Shaping a minibinder against a Chryseobacterium protein

A phenylalanine on a loop, next to a helix bearing further aromatic side chains, marks this site on a probable zinc-binding domain-containing protein from Chryseobacterium. A helical stretch rich in arginine and lysine lines the site as well.

Target sequence: MKHKKSKYAKCKCCNLIKDKLDVSICLSVLKNIDFVKNSDQKYDLYEWLIDANFEWACDKCINEKRSLIAKPSQQNNIYSPYLAYYSVNLTCKKCGNEFIFTKEDKKFWYEELKFFRESVPLNCLKCRKEIRIFKIQNKVLSQILKKDVKEMSIEELSQIVKIYYEWDKTNKFNFYNKIIKARQN

Starting binder, 63 residues: MEITKAKHFKNEDGESIIAVTFSNGNTFEFKVEDEFMEKFINLSEEEKIDAADEALFKKKPFF

Modelled complex:
């Protein structure tokens, strides 16, 4: 009976060609997943690893810490879990700059927050901070602007002026700044 | 993915814990300082969601 040679596959972490002997760690991870252990069918586990939509890394990448071993049991991706995490470049949807979704952040994202495999961060760190600042500023404005101007404190008026200055809303900045000045006189 | 609910409690070690629920139904718990918790308890439900979101972002900014 003729022995079948193992197929080659590219490790997406290092981009080098690998064979079955190079991926023993991710094969062990795959073997121990409940749906794999409970399968009634016999699979060539290596061919399943490389042909299916698993994310894996070669043994060298894991041993050299370019990739982290994943824990499929902690993921919300029962039939297509990550077997390893490696850092990837993403494009920020707000500014268009590239940013890195690191292997450590992926581990937290999929194992702690349990986001689906398809979910990735949309924005770089700078843009995420800007979006959150803008969201906070909108809420502050909305709460203060519910009041009549005569009910606003100097502190509240100062918050409005600061926000409209940062947004380049010159007319609104001038309007509220005049009210502050009138009260201080 | 958004936080839709935020709860609070003390764990067995006396630590102040925030438990958040995401829009997909998943939950996550994290430790906060006792001073933060004292203010957090008195917030409305909407304010608790916003405060928990900001606290989690400070720990893990990719969120």
């Amino acid at each position: 009976m003729k022995h079948k040679k193992s197929k080659y596959a590219k490790c997406k972490c290092c981009n080098l060609i690998k064979d079955k002997l190079d991926v023993s760690i991710c094969l062990s991870v795959l073997k121990n997943i409940d749906f794999v252990k409970n399968s009634d069918q016999k699979y060539d586990l290596y061919e399943w690893l490389i042909d299916a939509n698993f994310e894996w890394a070669c043994d060298k990448c894991i041993n050299e810490k370019r990739s982290l071993i994943a824990k499929p049991s902690q993921q919300n991706n029962i039939y297509s879990p990550y077997l390893a995490y490696y850092s990837v470049n993403l494009t920020c949807k707000k500014c268009g700059n590239e940013f890195i979704f690191t292997k450590e952040d992926k581990k937290f994202w999929y194992e702690e927050l349990k986001f689906f495999r398809e979910s990735v961060p949309l924005n770089c760190l700078k843009c995420r901070k800007e979006i959150r600042i803008f969201k906070i500023q909108n809420k502050v404005l909305s709460q203060i602007l519910k009041k009549d101007v005569k009910e606003m404190s100097i502190e509240e008026l100062s918050q409005i002026v600061k926000i409209y200055y940062e947004w380049d809303k010159t007319n609104k900045f001038n309007f509220y700044n005049k009210i502050i000045k009138a009260r201080q006189n | 993915m958004e936080i839709t609910k935020a709860k609070h409690f003390k764990n067995e070690d006396g630590e102040s814990i925030i438990a958040v629920t995401f829009s997909n139904g998943n939950t996550f718990e994290f430790k906060v300082e006792d001073e933060f918790m004292e203010k957090f308890i008195n917030l409305s439900e909407e304010e608790k969601i916003d405060a928990a979101d900001e606290a989690l972002f400070k720990k893990k900014p990719f969120f």

All structures are computed, and each effect on binding reflects a model's judgment of the interface, not a measurement. Each round makes replacements in the baseline, the best binder so far, and is compared with it.

The binder's Asn26, on strand 3, lies against target Lys114 and hydrogen-bonds to its backbone. Does p.Asn26Met leave affinity intact?

Prediction: No, affinity drops, and the model cannot place the binder reliably. Methionine lacks the amide that makes this hydrogen bond, which may explain the loss.

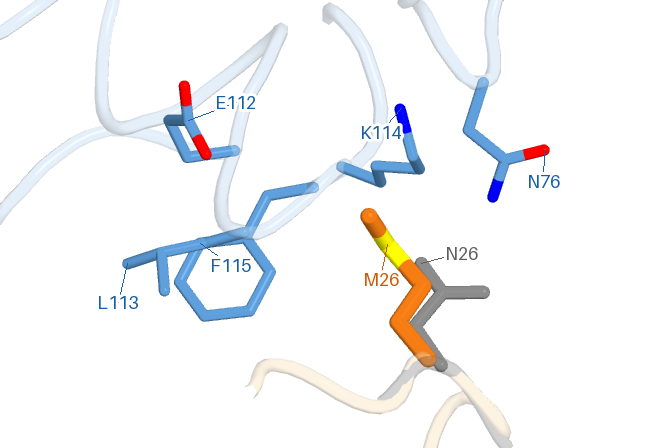
p.Asn26Met overlaid on the baseline pose near Leu113, Lys114 and Phe115, with the old side chain gray, the new one orange and target residues blue. In every panel, a dashed line is a polar contact in that particular model; the description keeps to bonds found in a majority of the models.

On strand 2, the binder's Phe22 rests against target Leu113 and Phe115. Would p.Phe22Trp hurt how it sticks?

Prediction: Yes, it is expected to hurt, and the pose becomes uncertain. Tryptophan is still aromatic, but its double ring may be too bulky here.

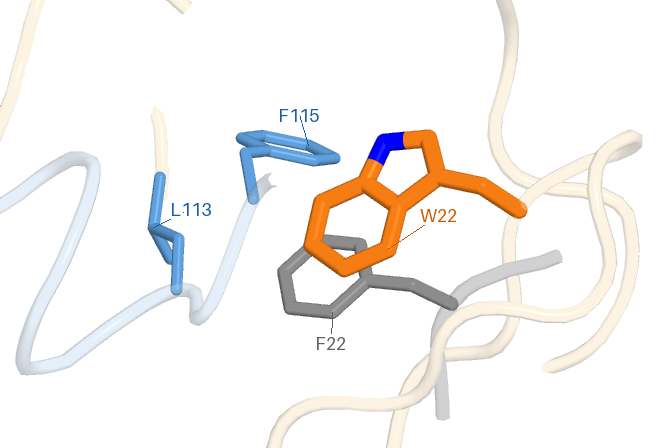
p.Phe22Trp with target Leu113 and Phe115.

Besides Phe22, the binder has Phe57 on helix 2, lying across target Arg128, Lys129 and Arg132. How is binding affected by p.Phe22Met/p.Phe57Glu?

Prediction: Negatively, with no dependable pose. Glutamate might complement those positive charges, but two rings disappear at once, and neither replacement can be blamed alone.

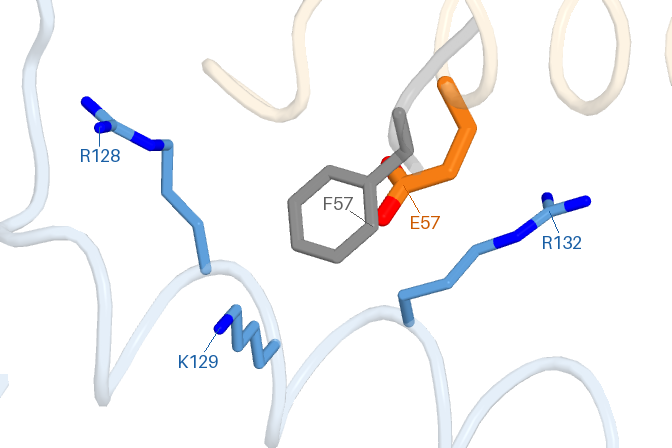
p.Phe57Glu with target Arg128, Lys129 and Arg132.

Can you tell me if p.Phe22Asp, at the binder's contact with target Leu113 and Phe115, compromises binding?

Prediction: Yes, modelled binding is compromised and the placement is doubtful. A short, charged side chain probably makes a poor neighbor for two hydrophobic ones.

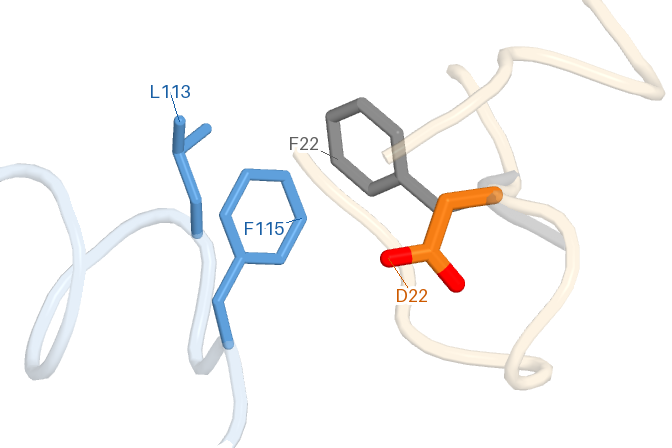
p.Phe22Asp overlaid on the baseline pose beside target Leu113 and Phe115.

The binder's Thr27, on strand 3, grazes target Glu112, and Asp53, on helix 2, forms a salt bridge with Arg132. Its terminal Phe63 brushes target Leu113, Phe115, Arg128 and Arg132. Does p.Thr27Tyr/p.Asp53Glu/p.Phe63Tyr leave affinity intact?

Prediction: No, affinity falls, and no convincing complex emerges. Position 53 keeps its charge and position 63 its ring, so the cause is unclear.

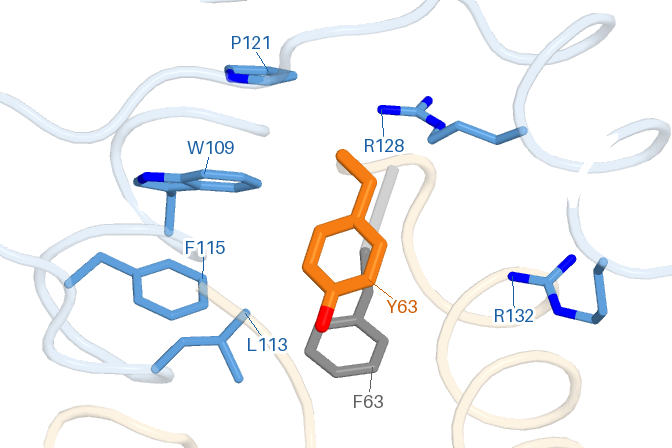
p.Phe63Tyr among target Trp109, Leu113, Phe115, Arg128 and Arg132.

Would p.Asp53Arg, at the binder's salt bridge with target Arg132, hurt binding?

Prediction: Yes, it should hurt, and the docking is unreliable. Reversing the charge likely turns attraction into repulsion.

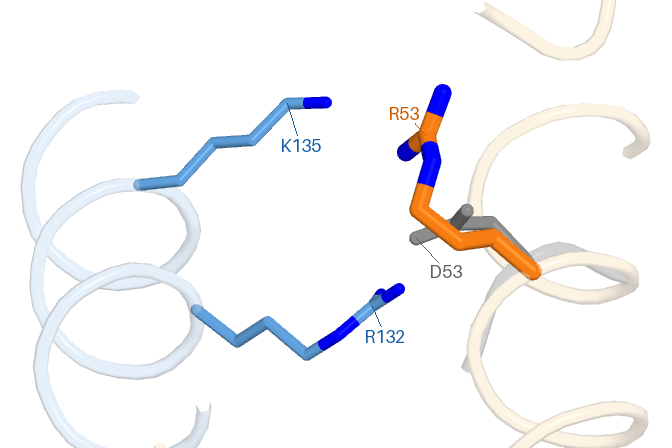
p.Asp53Arg overlaid on the baseline pose near target Arg132 and Lys135.

How is binding affected by p.Phe57Gln, where the binder's ring meets target Arg128, Lys129 and Arg132?

Prediction: Negatively, leaving the binding mode unresolved. Glutamine can form hydrogen bonds, but probably cannot match a ring's broad contact with these long side chains.

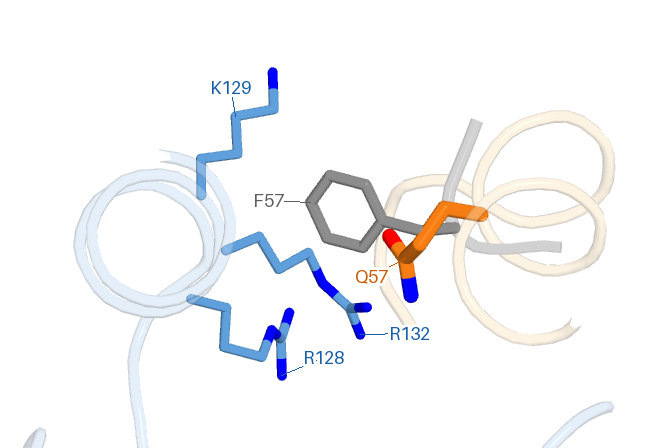
p.Phe57Gln with target Arg128, Lys129 and Arg132.

Can you tell me if p.Asp53Tyr, replacing the binder's partner for target Arg132, compromises binding?

Prediction: Yes, computed binding suffers, without a trustworthy pose. Aromatic rings can pair with arginine, but this position seems to want a small acid.

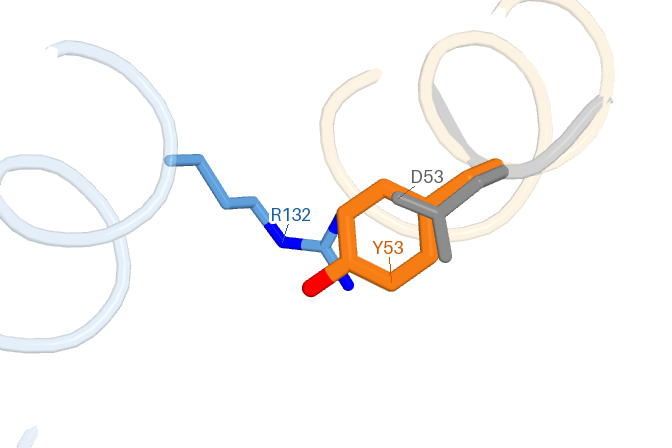
p.Asp53Tyr overlaid on the baseline pose beside target Arg132.

Does p.Phe57Asn, again facing target Arg128, Lys129 and Arg132, leave affinity intact?

Prediction: No, affinity declines, and the binder's position is uncertain. Asparagine is shorter than glutamine and presumably covers even less of the patch.

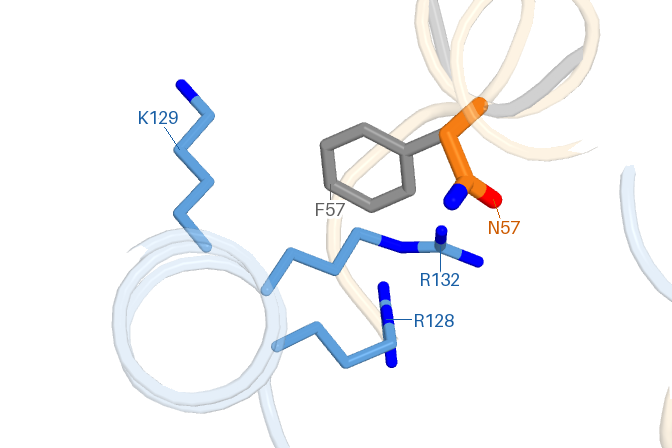
p.Phe57Asn overlaid on the baseline pose near target Arg128, Lys129 and Arg132.

Would p.Phe57Leu, a hydrophobic substitute for the ring against those same three target residues, hurt binding?

Prediction: Yes, it is expected to, again with no secure placement. Hydrophobicity alone appears insufficient. The ring's flat shape, or its attraction to positive charges, may be what matters.

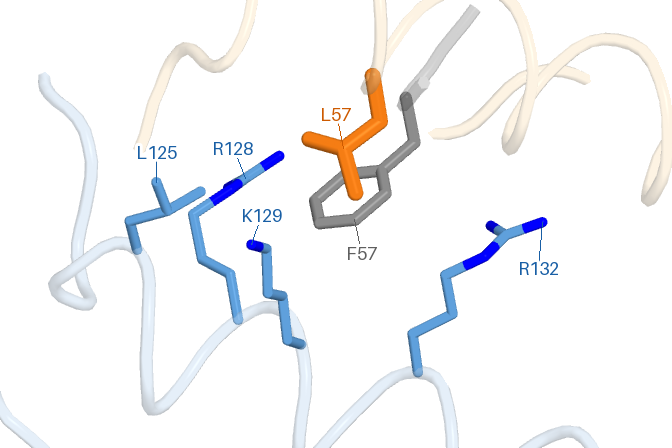
p.Phe57Leu with target Leu125, Arg128, Lys129 and Arg132.

In the binder's tail, Pro61 touches target Leu125 and makes a backbone hydrogen bond to Arg128. Phe62 nestles against target Asp105, Phe108 and Trp109, while Phe63 makes only glancing contacts. How is binding affected by p.Pro61Glu/p.Phe62Gln/p.Phe63Tyr?

Prediction: Negatively, and the model finds no firm arrangement. Losing Phe62's aromatic packing is a plausible cause, though this round does not isolate it.

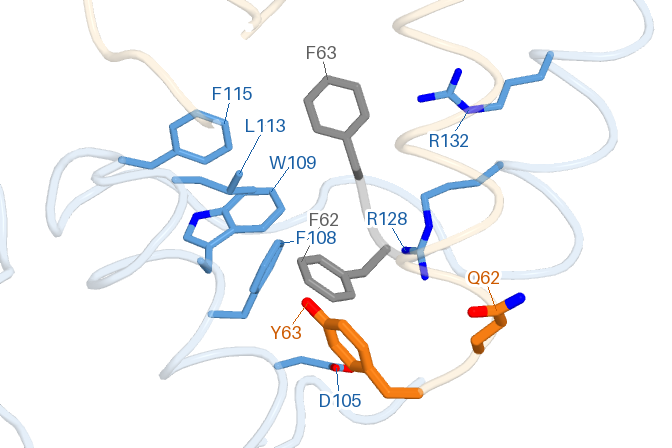
p.Phe62Gln and p.Phe63Tyr overlaid on the baseline pose near target Phe108, Trp109, Phe115 and Arg128.

The binder's Asn26 bonds to the backbone of target Lys114, and its Phe57 covers the basic patch. Can you tell me if p.Asn26Ser/p.Phe57Leu compromises binding?

Prediction: Yes, modelled binding weakens and the pose is in doubt. Leucine was already unfavorable alone, so this says little about serine.

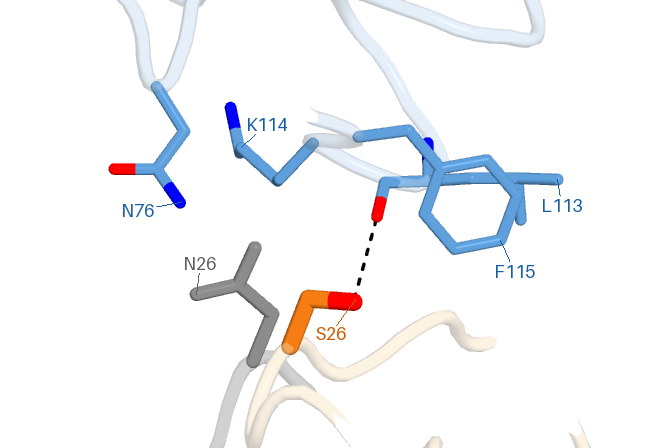
p.Asn26Ser with target Asn76, Leu113, Lys114 and Phe115.

The binder's Lys60, on helix 2, leans on target Phe108. Does p.Lys60Tyr leave affinity intact?

Prediction: No, affinity actually increases. Tyr60 meets the same Phe108, and a ring probably fits against it better than a flexible, charged chain. This becomes the baseline.

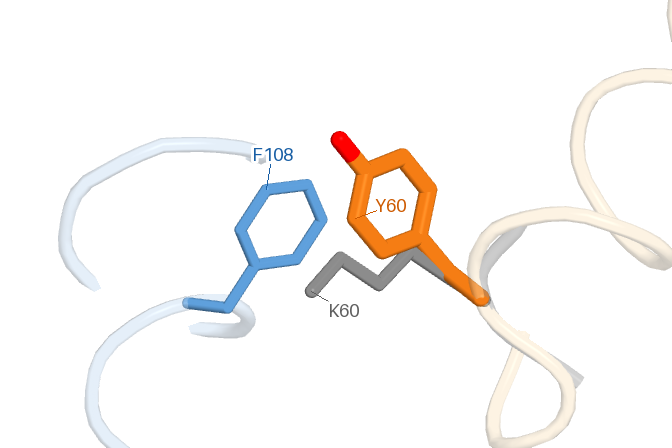
p.Lys60Tyr beside target Phe108.

The binder's loop residue Asn24 only skims target Lys114, Phe115 and Phe116, and its Glu54, on helix 2, just reaches Ile136. Would p.Asn24Ile/p.Glu54Leu hurt binding?

Prediction: No, it should help a great deal. Ile24 settles against target Phe115 and Phe116, and Leu54 against Arg132 and Ile136. Burying more hydrophobic surface likely explains the gain, though the two contributions cannot be separated.

Elsewhere, the binder's Asn26 shifts its hydrogen bond from the backbone of Lys114 to that of Leu113, and Asp50 gains a salt bridge with target Lys135. The binder's Phe62 and Phe63 lose backbone hydrogen bonds to Arg128. Both replacements join the baseline.

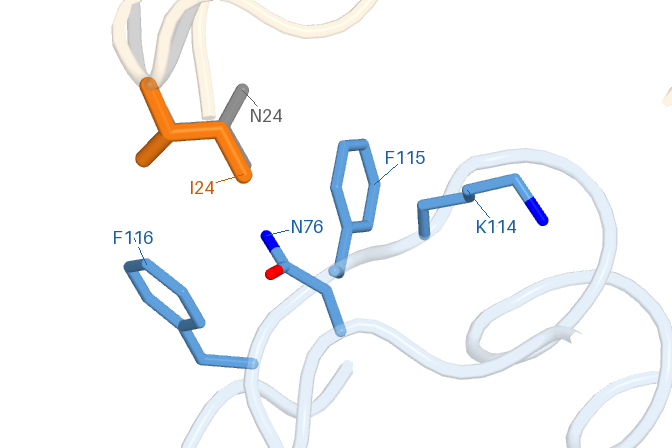
p.Asn24Ile with target Asn76, Lys114, Phe115 and Phe116.

In this baseline, the binder's Pro61 contributes a backbone hydrogen bond to target Arg128. How is binding affected by p.Pro61Gly?

Prediction: Very negatively, so the baseline stands. Gly61 keeps the bond, and the binder's Phe63 even gains contact with target Trp109, so the contacts do not explain the drop. Glycine may leave the tail too flexible.

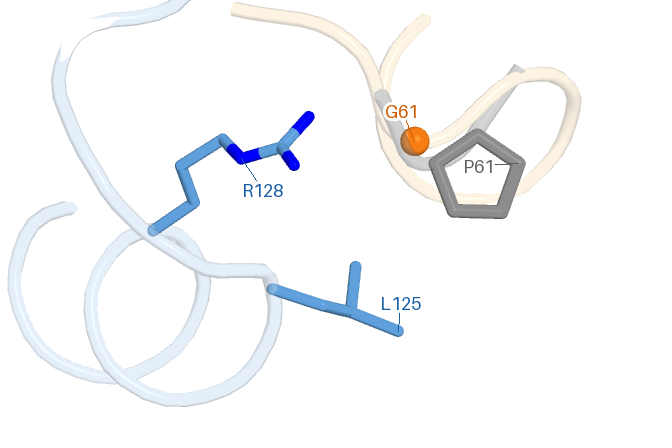
p.Pro61Gly near target Leu125 and Arg128.

The binder's Asp50, on helix 2, pairs with target Lys135 and Lys139, and its Pro61 bonds to Arg128. Its Phe63 touches target Phe115 and makes a backbone hydrogen bond to Arg132. Can you tell me if p.Asp50Glu/p.Pro61Gly/p.Phe63Pro compromises binding?

Prediction: It doesn't; it strengthens computed binding. Glu50 keeps only the Lys139 bridge, and Gly61 retains its hydrogen bond. Pro63 gives up the Arg132 bond but sits against target Trp109 and Phe115, while the binder's Phe62 adds contacts with Pro121 and Arg128.

Glycine alone was strongly unfavorable, so its companions appear to compensate. Pro63 may restore stiffness to the tail, but its effect cannot be separated from that of Glu50. All three replacements are kept.

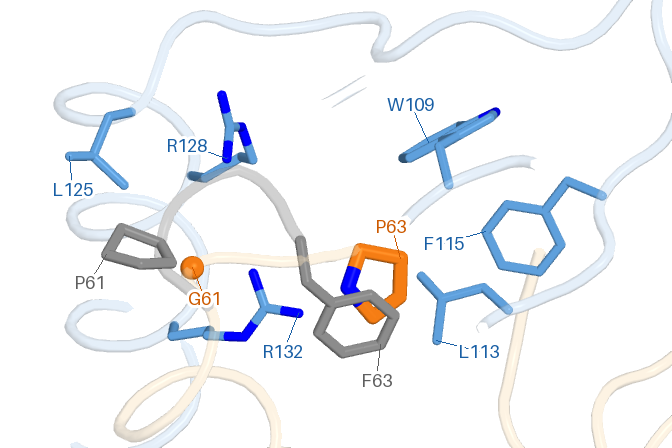
p.Phe63Pro and p.Pro61Gly among target Trp109, Phe115, Leu125, Arg128 and Arg132.

The best design overall carries p.Asn24Ile/p.Asp50Glu/p.Glu54Leu/p.Lys60Tyr/p.Pro61Gly/p.Phe63Pro. It is predicted to bind far better than the starting binder, with a confidently modelled interface.

Final sequence: MEITKAKHFKNEDGESIIAVTFSIGNTFEFKVEDEFMEKFINLSEEEKIEAADLALFKKYGFP

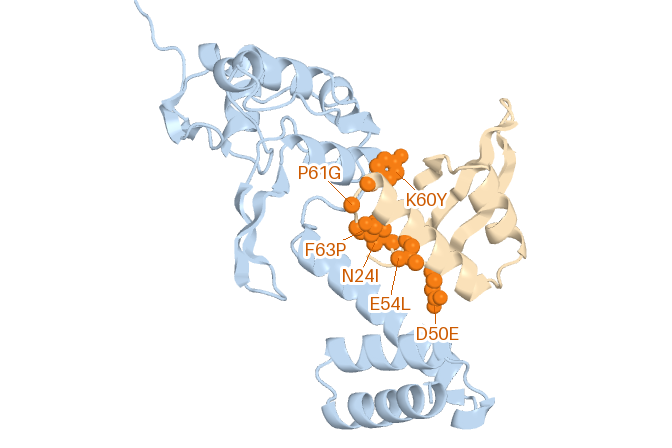
The final complex, with the target pale blue, the binder pale orange and side chains that differ from the start as orange spheres.

What does this target want from a binder?

The predictions favor hydrophobic cover for target Phe108, Trp109, Leu113, Phe115 and Phe116. The binder supplies it through rings at Phe22, Phe28, Tyr60 and Phe62, together with Met1, Ile24 and Pro63, although Met1 and Phe28 were never varied. Beside these, the binder's Asn26 offers an amide to the target backbone.

Along the target's basic stretch, they favor a mixture: Phe57 across Arg128, Lys129 and Arg132, Leu54 toward Ile136, Asp53 paired with Arg132, and an acid at binder position 50 facing Lys139.

They argue against tryptophan or aspartate at binder position 22, methionine at 26, arginine or tyrosine at 53, and leucine or amides at 57. Glycine at 61 is favored only in the company of Glu50 and Pro63.